A binder to this site on a bacterial VapC family toxin, from a type II toxin-antitoxin system, has to reconcile two kinds of chemistry. Hydrophobic side chains on helices and a short strand invite burial, but charged residues and backbone groups lie close by, and these need either partners or water.

Target sequence: MRYLLDTHAFLWFITNDKRLSETAHRIIRDRNNEIFFSAASAWEISIKTALGRLSIEGDLEPFLVGQLVENGFLSLPVTVPHAARVFTLPDIHKDPFDRILVSQAGTENMPLITRDPMVRQYDIEAVW

Starting nanobody: EVQLVESGGGLVQAGGSLRLSCVASGILSRLLSMAWYRQPPGNERDWVATIFRGLRDYADSVKGRFTVSRDNAKNTLYLQMNSLEPEDTATYYCWDNDRFIWGQGTLVTVSS

The predicted pose of the binder on its target:
């Protein structure tokens, strides 16, 4: 099965944070699953780092790439269809990063791994 | 057996600073994921900060004011708290994400 990580799920998984659900943890660790990390999440993390909400010793890009390799996560680029289809989403989220992830999940037919209960209001599959 | 002991709490005026310490005894991996939580009076424990290798992540309520750090040689986790507000009043706990161990807690009281 193919799954798309939201940004918090990625951060909570790599830190082994207790806020990650047992279901999400099992899905991400299952070697039969393909786990995707969006370029949009990388961009969101970059903004958090610039704002001082998150800090990385050294450069952010090598850290993120290293975590993808270490955990066997696949990169998901943001395509023109992904970005343009955000226009078709109902006005549920205001955060552009949440909206692009929902668009990617719908476009790629991947369940989104997310704790956000508001994602259930979109016509996509969410798991937690 | 691994134990976590926090210290450095106390009474401080608003705008002040404190540094909390969490000393780990026993076997502690330098690659452990460690966190600070706080429990305001009459409330649940809220996540404050996480340190994992070179990554440090913070709750929105403490961003820019708190800094988590670690000294692996001393098996000690730190929380530097600046610009303290009355809302920061809580018992602060360190937490080991890998071993699921809480510390005993240290009380921080911020007076106006």
């Amino acid at each position: 099965m193919r799954y798309l990580l939201d940004t918090h799920a990625f951060l909570w998984f790599i830190t082994n944070d207790k806020r990650l659900s047992e279901t999400a943890h099992r899905i991400i660790r299952d070697r039969n699953n393909e786990i995707f990390f969006s370029a949009a999440s990388a961009w969101e993390i970059s903004i958090k780092t610039a704002l001082g909400r998150l800090s990385i010793e050294g450069d952010l890009e090598p850290f993120l790439v290293g975590q993808l390799v270490e955990n066997g996560f696949l990169s998901l680029p943001v395509t023109v269809p992904h970005a343009a289809r955000v226009f078709t989403l109902p006005d549920i989220h205001k955060d552009p990063f949440d909206r692009i992830l929902v668009s990617q999940a719908g476009t790629e037919n991947m369940p989104l791994i997310t704790r956000d209960p508001m994602v259930r209001q979109y016509d996509i599959e969410a798991v937690w | 057996e691994v134990q976590l002991v926090e210290s450095g709490g106390g009474l401080v005026q608003a705008g002040g600073s404190l540094r909390l310490s969490c000393v780990a005894s026993g076997i502690l991996s330098r690659l452990l994921s460690m966190a600070w939580y706080r429990q305001p009076p009459g409330n649940e424990r809220d996540w404050v900060a996480t340190i994992f290798r070179g990554l440090r992540d913070y709750a929105d309520s403490v961003k820019g004011r708190f800094t988590v750090s670690r000294d692996n040689a001393k098996n000690t986790l730190y929380l530097q708290m600046n610009s303290l507000e009355p809302e920061d009043t809580a018992t602060y706990y360190c937490w080991d994400n890998d071993r699921f161990i809480w510390g005993q807690g240290t009380l921080v009281t911020v007076s106006s």

All structures and outcomes here come from computation, and none has been measured. Numbering runs sequentially along each chain, without an antibody scheme. Every swap is in the nanobody, and each variant is built on and compared with the incumbent, the best design so far.

## Variant 1: F52N+L55I+R56T+N97T

In CDR2, Phe52 rests on the target's Ile14 and Thr15, Leu55 sits against its Leu54, Ile56 and Phe63, and Arg56 pairs backbones with its Ser55. Asn97, in CDR3, hydrogen-bonds to the target's Asn16. With all four swapped, the nanobody is predicted to bind far more weakly. No reliable pose emerges, and the loss cannot be assigned to any one swap.

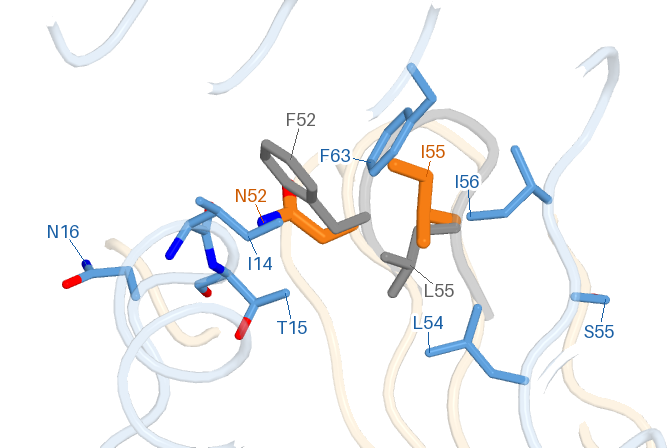
L55I and F52N are overlaid on the incumbent's pose near target Ile14, Thr15, Leu54, Ile56 and Phe63, with old side chains gray, new ones orange and target residues blue. Here and below, any dashes link polar atoms that lie close in one sampled model; some don't hold up in repeat predictions, and the text doesn't count them.

## Variant 2: L55E

Glutamate replaces the CDR2 leucine that nestles among the target's Leu54, Ile56 and Phe63. The result is far inferior by the score, and the model cannot place it with confidence. A carboxylate in this oily cluster would probably shed water without finding a compensating charge.

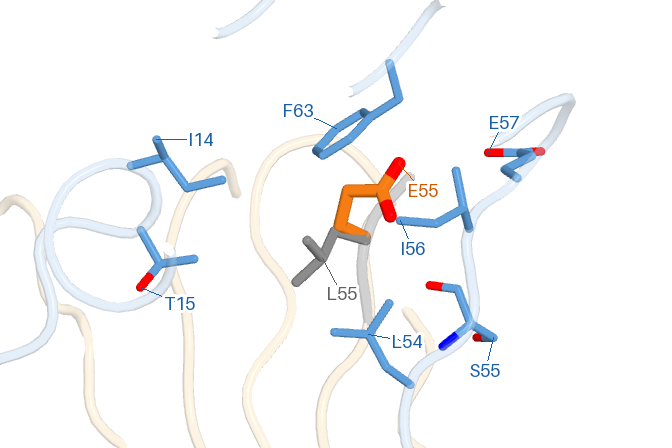
L55E is overlaid on the incumbent's pose beside target Leu54, Ile56 and Phe63.

## Variant 3: F52L

Leucine takes over from the ring lying on the target's Ile14 and Thr15. This variant is predicted to bind much more weakly, with no dependable pose. Since leucine is also hydrophobic, the ring's size or flat shape likely matters.

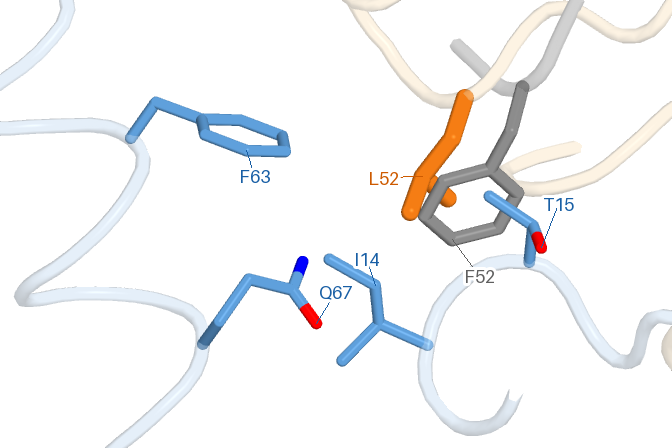
F52L is shown with target Ile14, Thr15, Phe63 and Gln67.

## Variant 4: Y58M

Tyr58, in CDR2, makes a main-chain hydrogen bond with the target's Arg53. Methionine here leaves the score about level, and the incumbent stays. Met58 only grazes that arginine, which suggests that the tyrosine side chain contributes little.

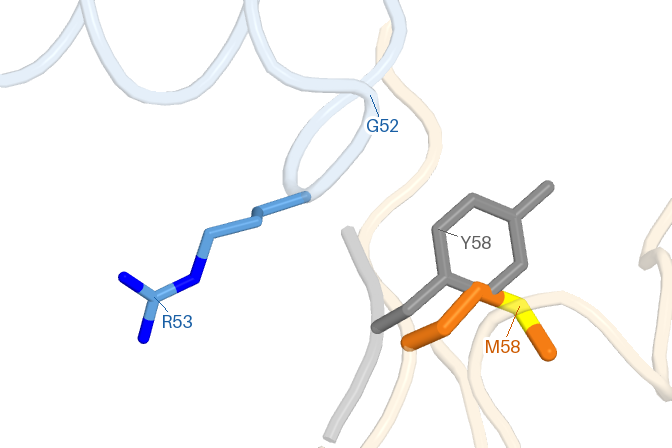
Y58M is shown beside target Gly52 and Arg53.

## Variant 5: F52I

The nanobody's Phe52, over the target's Ile14 and Thr15, becomes a beta-branched isoleucine. By the score this is far inferior, and its placement is uncertain. Like leucine, isoleucine presumably cannot reproduce the ring's broad contact.

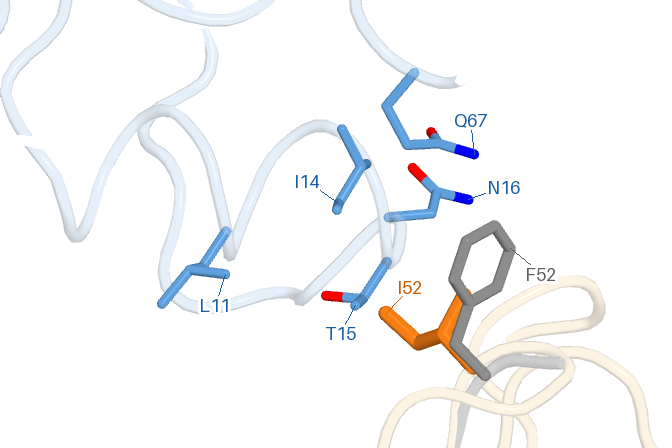
F52I is overlaid on the incumbent's pose near target Leu11, Ile14, Thr15 and Gln67.

## Variant 6: L31P+R53G+R56K+R99A

The nanobody's Arg53 forms a salt bridge with the target's Glu70, and its Arg56 pairs backbones with the target's Ser55. Leu31 in CDR1 and Arg99 in CDR3 have no lasting contacts. The combination is predicted to bind far more weakly and yields no trustworthy pose. Losing the salt bridge could contribute, as could proline and glycine altering the loops, but the swaps are not separated.

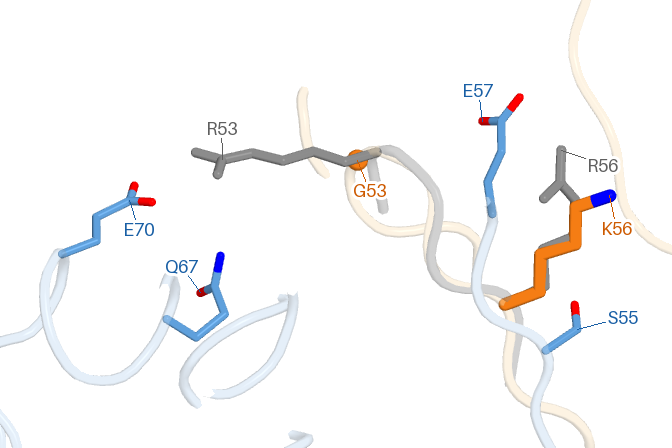
R56K and R53G are overlaid on the incumbent's pose near target Ser55, Glu57, Gln67 and Glu70.

## Variant 7: L55F

A phenyl ring replaces the leucine facing the target's Leu54, Ile56 and Phe63. The variant proves far inferior by the score, without a credible pose. With glutamate also faring badly, this spot seems to select for shape as well as hydrophobicity, and the ring may be too bulky.

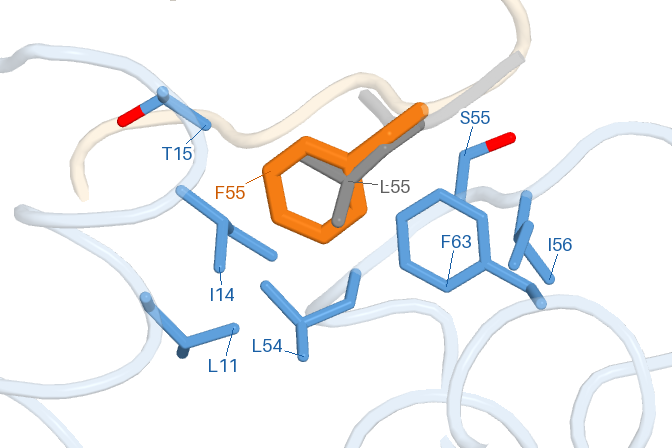
L55F is shown among target Leu54, Ile56 and Phe63.

## Variant 8: F52E

Glutamate stands in for the ring that covers the target's Ile14 and Thr15. The nanobody is predicted to bind much more weakly, and no convincing complex appears. The swap removes the aromatic face and probably adds the cost of burying a charge.

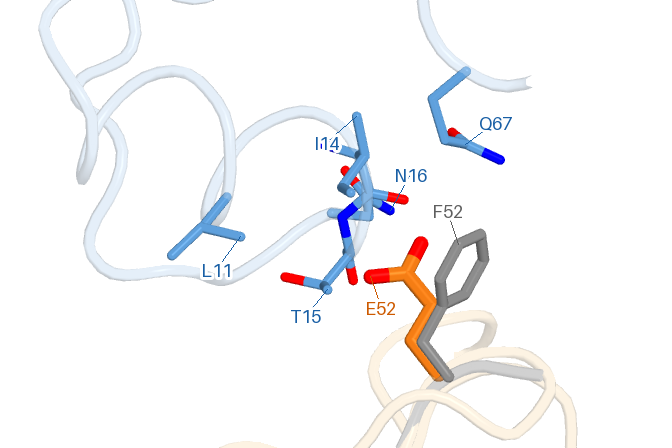
F52E is overlaid on the incumbent's pose near target Leu11, Ile14, Thr15 and Gln67.

## Variant 9: G54V

Gly54, in CDR2, makes a backbone hydrogen bond with the target's Glu57. With valine here, the design is predicted to bind more tightly and becomes the incumbent. Val54 keeps that bond and adds packing against the target's Glu57 and Phe63. It likely fills space that glycine leaves empty, and its beta branch suits a strand-like backbone.

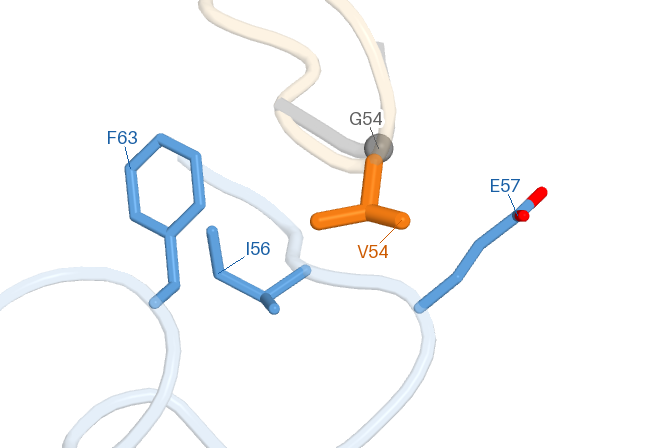
G54V is shown with target Ile56, Glu57 and Phe63.

## Variant 10: S29G

Ser29, in CDR1, has no persistent contact with the target. Trimming it to glycine changes the score little, so the G54V design remains the incumbent. Gly29 makes no steady contact either, consistent with a position outside the interface.

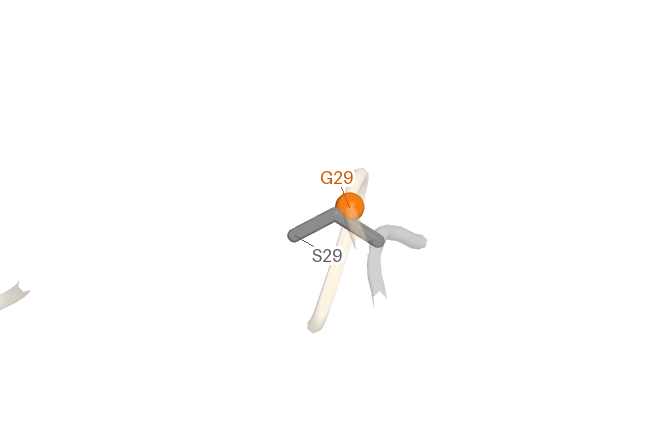
S29G is shown with no target residue near enough to draw.

## Variant 11: F100K

Lysine replaces Phe100 of CDR3, which only brushes the target's Asn16. This variant is superior by the score, and Lys100 is carried forward with Val54. The lysine has no steady partner on the target. Elsewhere, the nanobody's Asp98 regains a hydrogen bond to the target's Asn16 seen in the starting design, while its Tyr58 stops packing against the target's Arg53. The benefit may be indirect, through a small adjustment of CDR3.

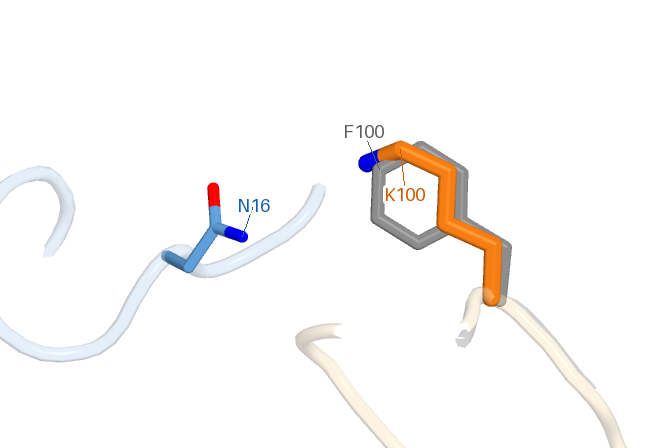
F100K is shown near target Asn16.

## Variant 12: L28S+R30D+L32I+Y58F

Leu28, Arg30 and Leu32 of CDR1 make no regular contact with the target, while Tyr58 of CDR2 hydrogen-bonds through its backbone to the target's Arg53. The new design is predicted to bind more tightly, and all four swaps join the incumbent. Phe58 retains the backbone pairing, though another hydrogen bond to that arginine is lost, and the CDR1 positions still have no steady partners. These contacts do not explain the gain, and no single swap can take the credit.

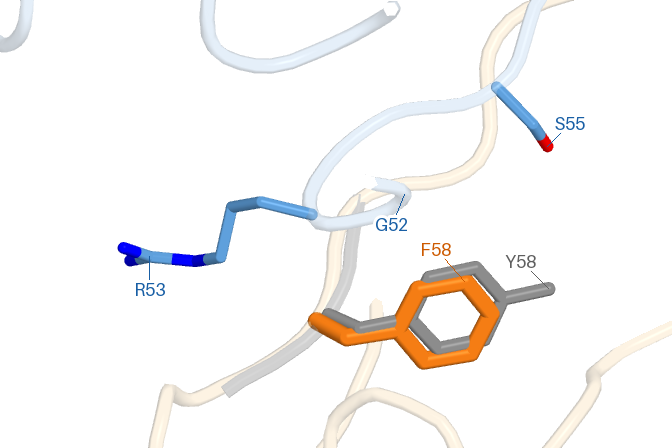
Y58F is shown beside target Gly52, Arg53 and Ser55.

## Variant 13: F52V

Valine replaces the nanobody's Phe52, which in this incumbent touches the target's Phe63 and Gln67 as well as Ile14 and Thr15. The score marks the variant as far inferior, and its pose is unreliable. Valine is probably too short to span these residues.

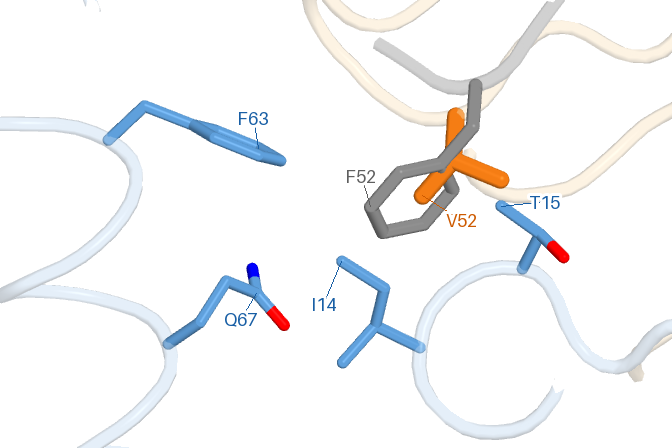
F52V is shown with target Ile14, Thr15, Phe63 and Gln67.

## Variant 14: F52Y

This swap adds a hydroxyl to the ring lying against the target's Ile14, Thr15, Phe63 and Gln67. Predicted binding is about unchanged, and the incumbent keeps phenylalanine. Tyr52 preserves the packing and adds a hydrogen bond to the target's Gln67, which perhaps only repays the hydroxyl's lost water. The ring appears to be the feature that counts.

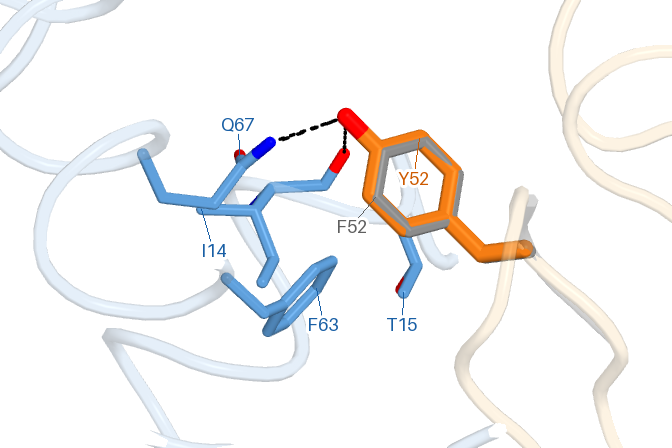
F52Y is shown with target Ile14, Thr15, Phe63 and Gln67.

## Variant 15: R56Y+D57S+A59R+N97K

In the incumbent's CDR2, Arg56 pairs backbones with the target's Ser55 and forms a salt bridge with its Glu57, Asp57 leans on its Leu54, and Ala59 has no steady contact. Asn97, in CDR3, bonds to the backbone of the target's Thr15 and touches its Asn16. Together, the swaps give a design predicted to bind far more weakly, with no reliable placement. Losing the salt bridge or adding positive charge near a basic patch might be responsible, but neither is tested alone.

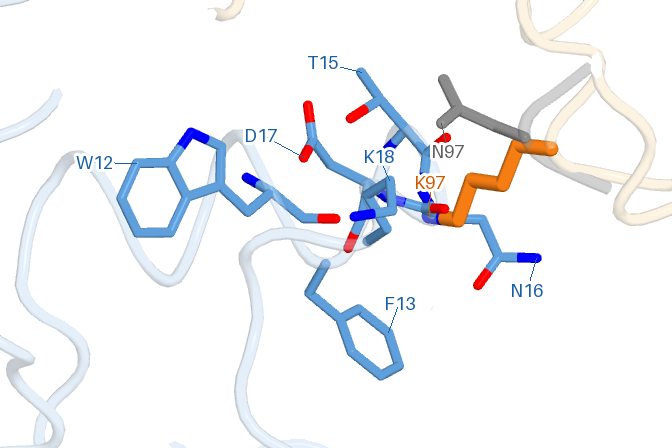
N97K is overlaid on the incumbent's pose near target Thr15, Asn16, Asp17 and Lys18.

## Variant 16: F52L

Leucine is tried again, now in an incumbent whose Phe52 meets the target's Ile14, Thr15, Phe63 and Gln67. It is once more far inferior by the score and lacks a dependable pose. The gains elsewhere apparently cannot make up for the missing ring.

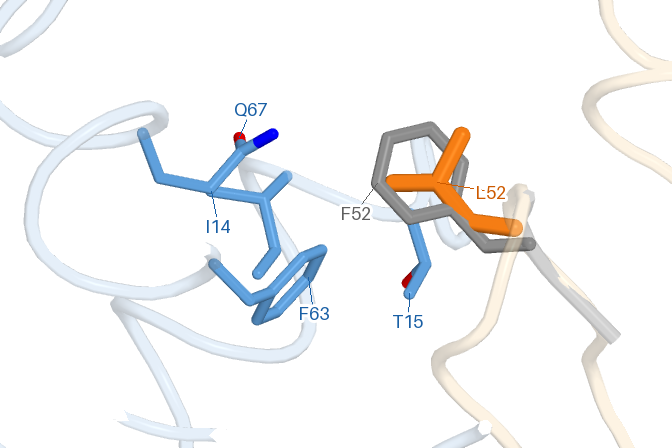
F52L is shown with target Ile14, Thr15, Phe63 and Gln67.

## What the target wants

The best design is variant 12, carrying L28S+R30D+L32I+G54V+Y58F+F100K. It is far superior to the start by the score, and its interface is modelled with confidence.

Final nanobody: EVQLVESGGGLVQAGGSLRLSCVASGISSDLISMAWYRQPPGNERDWVATIFRVLRDFADSVKGRFTVSRDNAKNTLYLQMNSLEPEDTATYYCWDNDRKIWGQGTLVTVSS

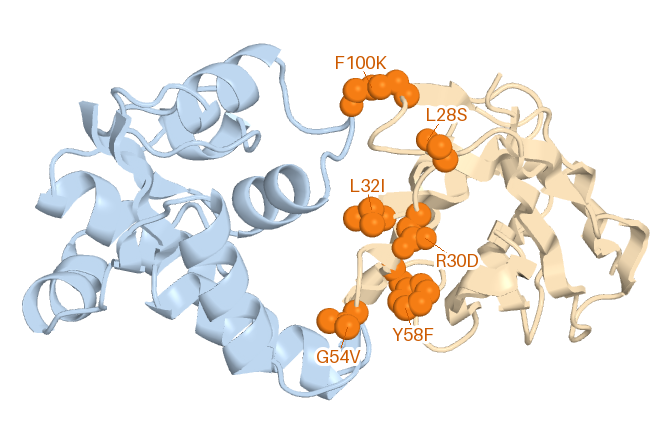
The whole final complex is shown with the target pale blue, the nanobody pale orange and the side chains that differ from the start as orange spheres.

The predictions favor a CDR2 that pairs its backbone with the target's Arg53, Ser55 and Glu57 while placing well-fitted hydrophobic side chains around the target's Phe63. Nanobody position 52 wants an aromatic ring, either phenylalanine or tyrosine. Position 55 does best with leucine among the residues tried, and valine improves on glycine at 54. Position 58 is more forgiving, probably because it works mainly through its backbone. Lysine is favored over phenylalanine at 100, despite having no steady contact.

Around this core, the nanobody's Arg53, Arg56 and Asp60 form salt bridges with the target's Glu70, Glu57 and Arg53, respectively. Its Ser33, Asn97 and Asp98 hydrogen-bond to the target's Thr15 or Asn16, and its Tyr37, Trp47, Trp95 and Trp102 lie against the target's Lys18 or Arg19. None of these is swapped alone, so keeping them is prudent, though their individual worth is unknown.

The predictions argue against aliphatic side chains at nanobody position 52, an aromatic ring at 55, and a carboxylate at either.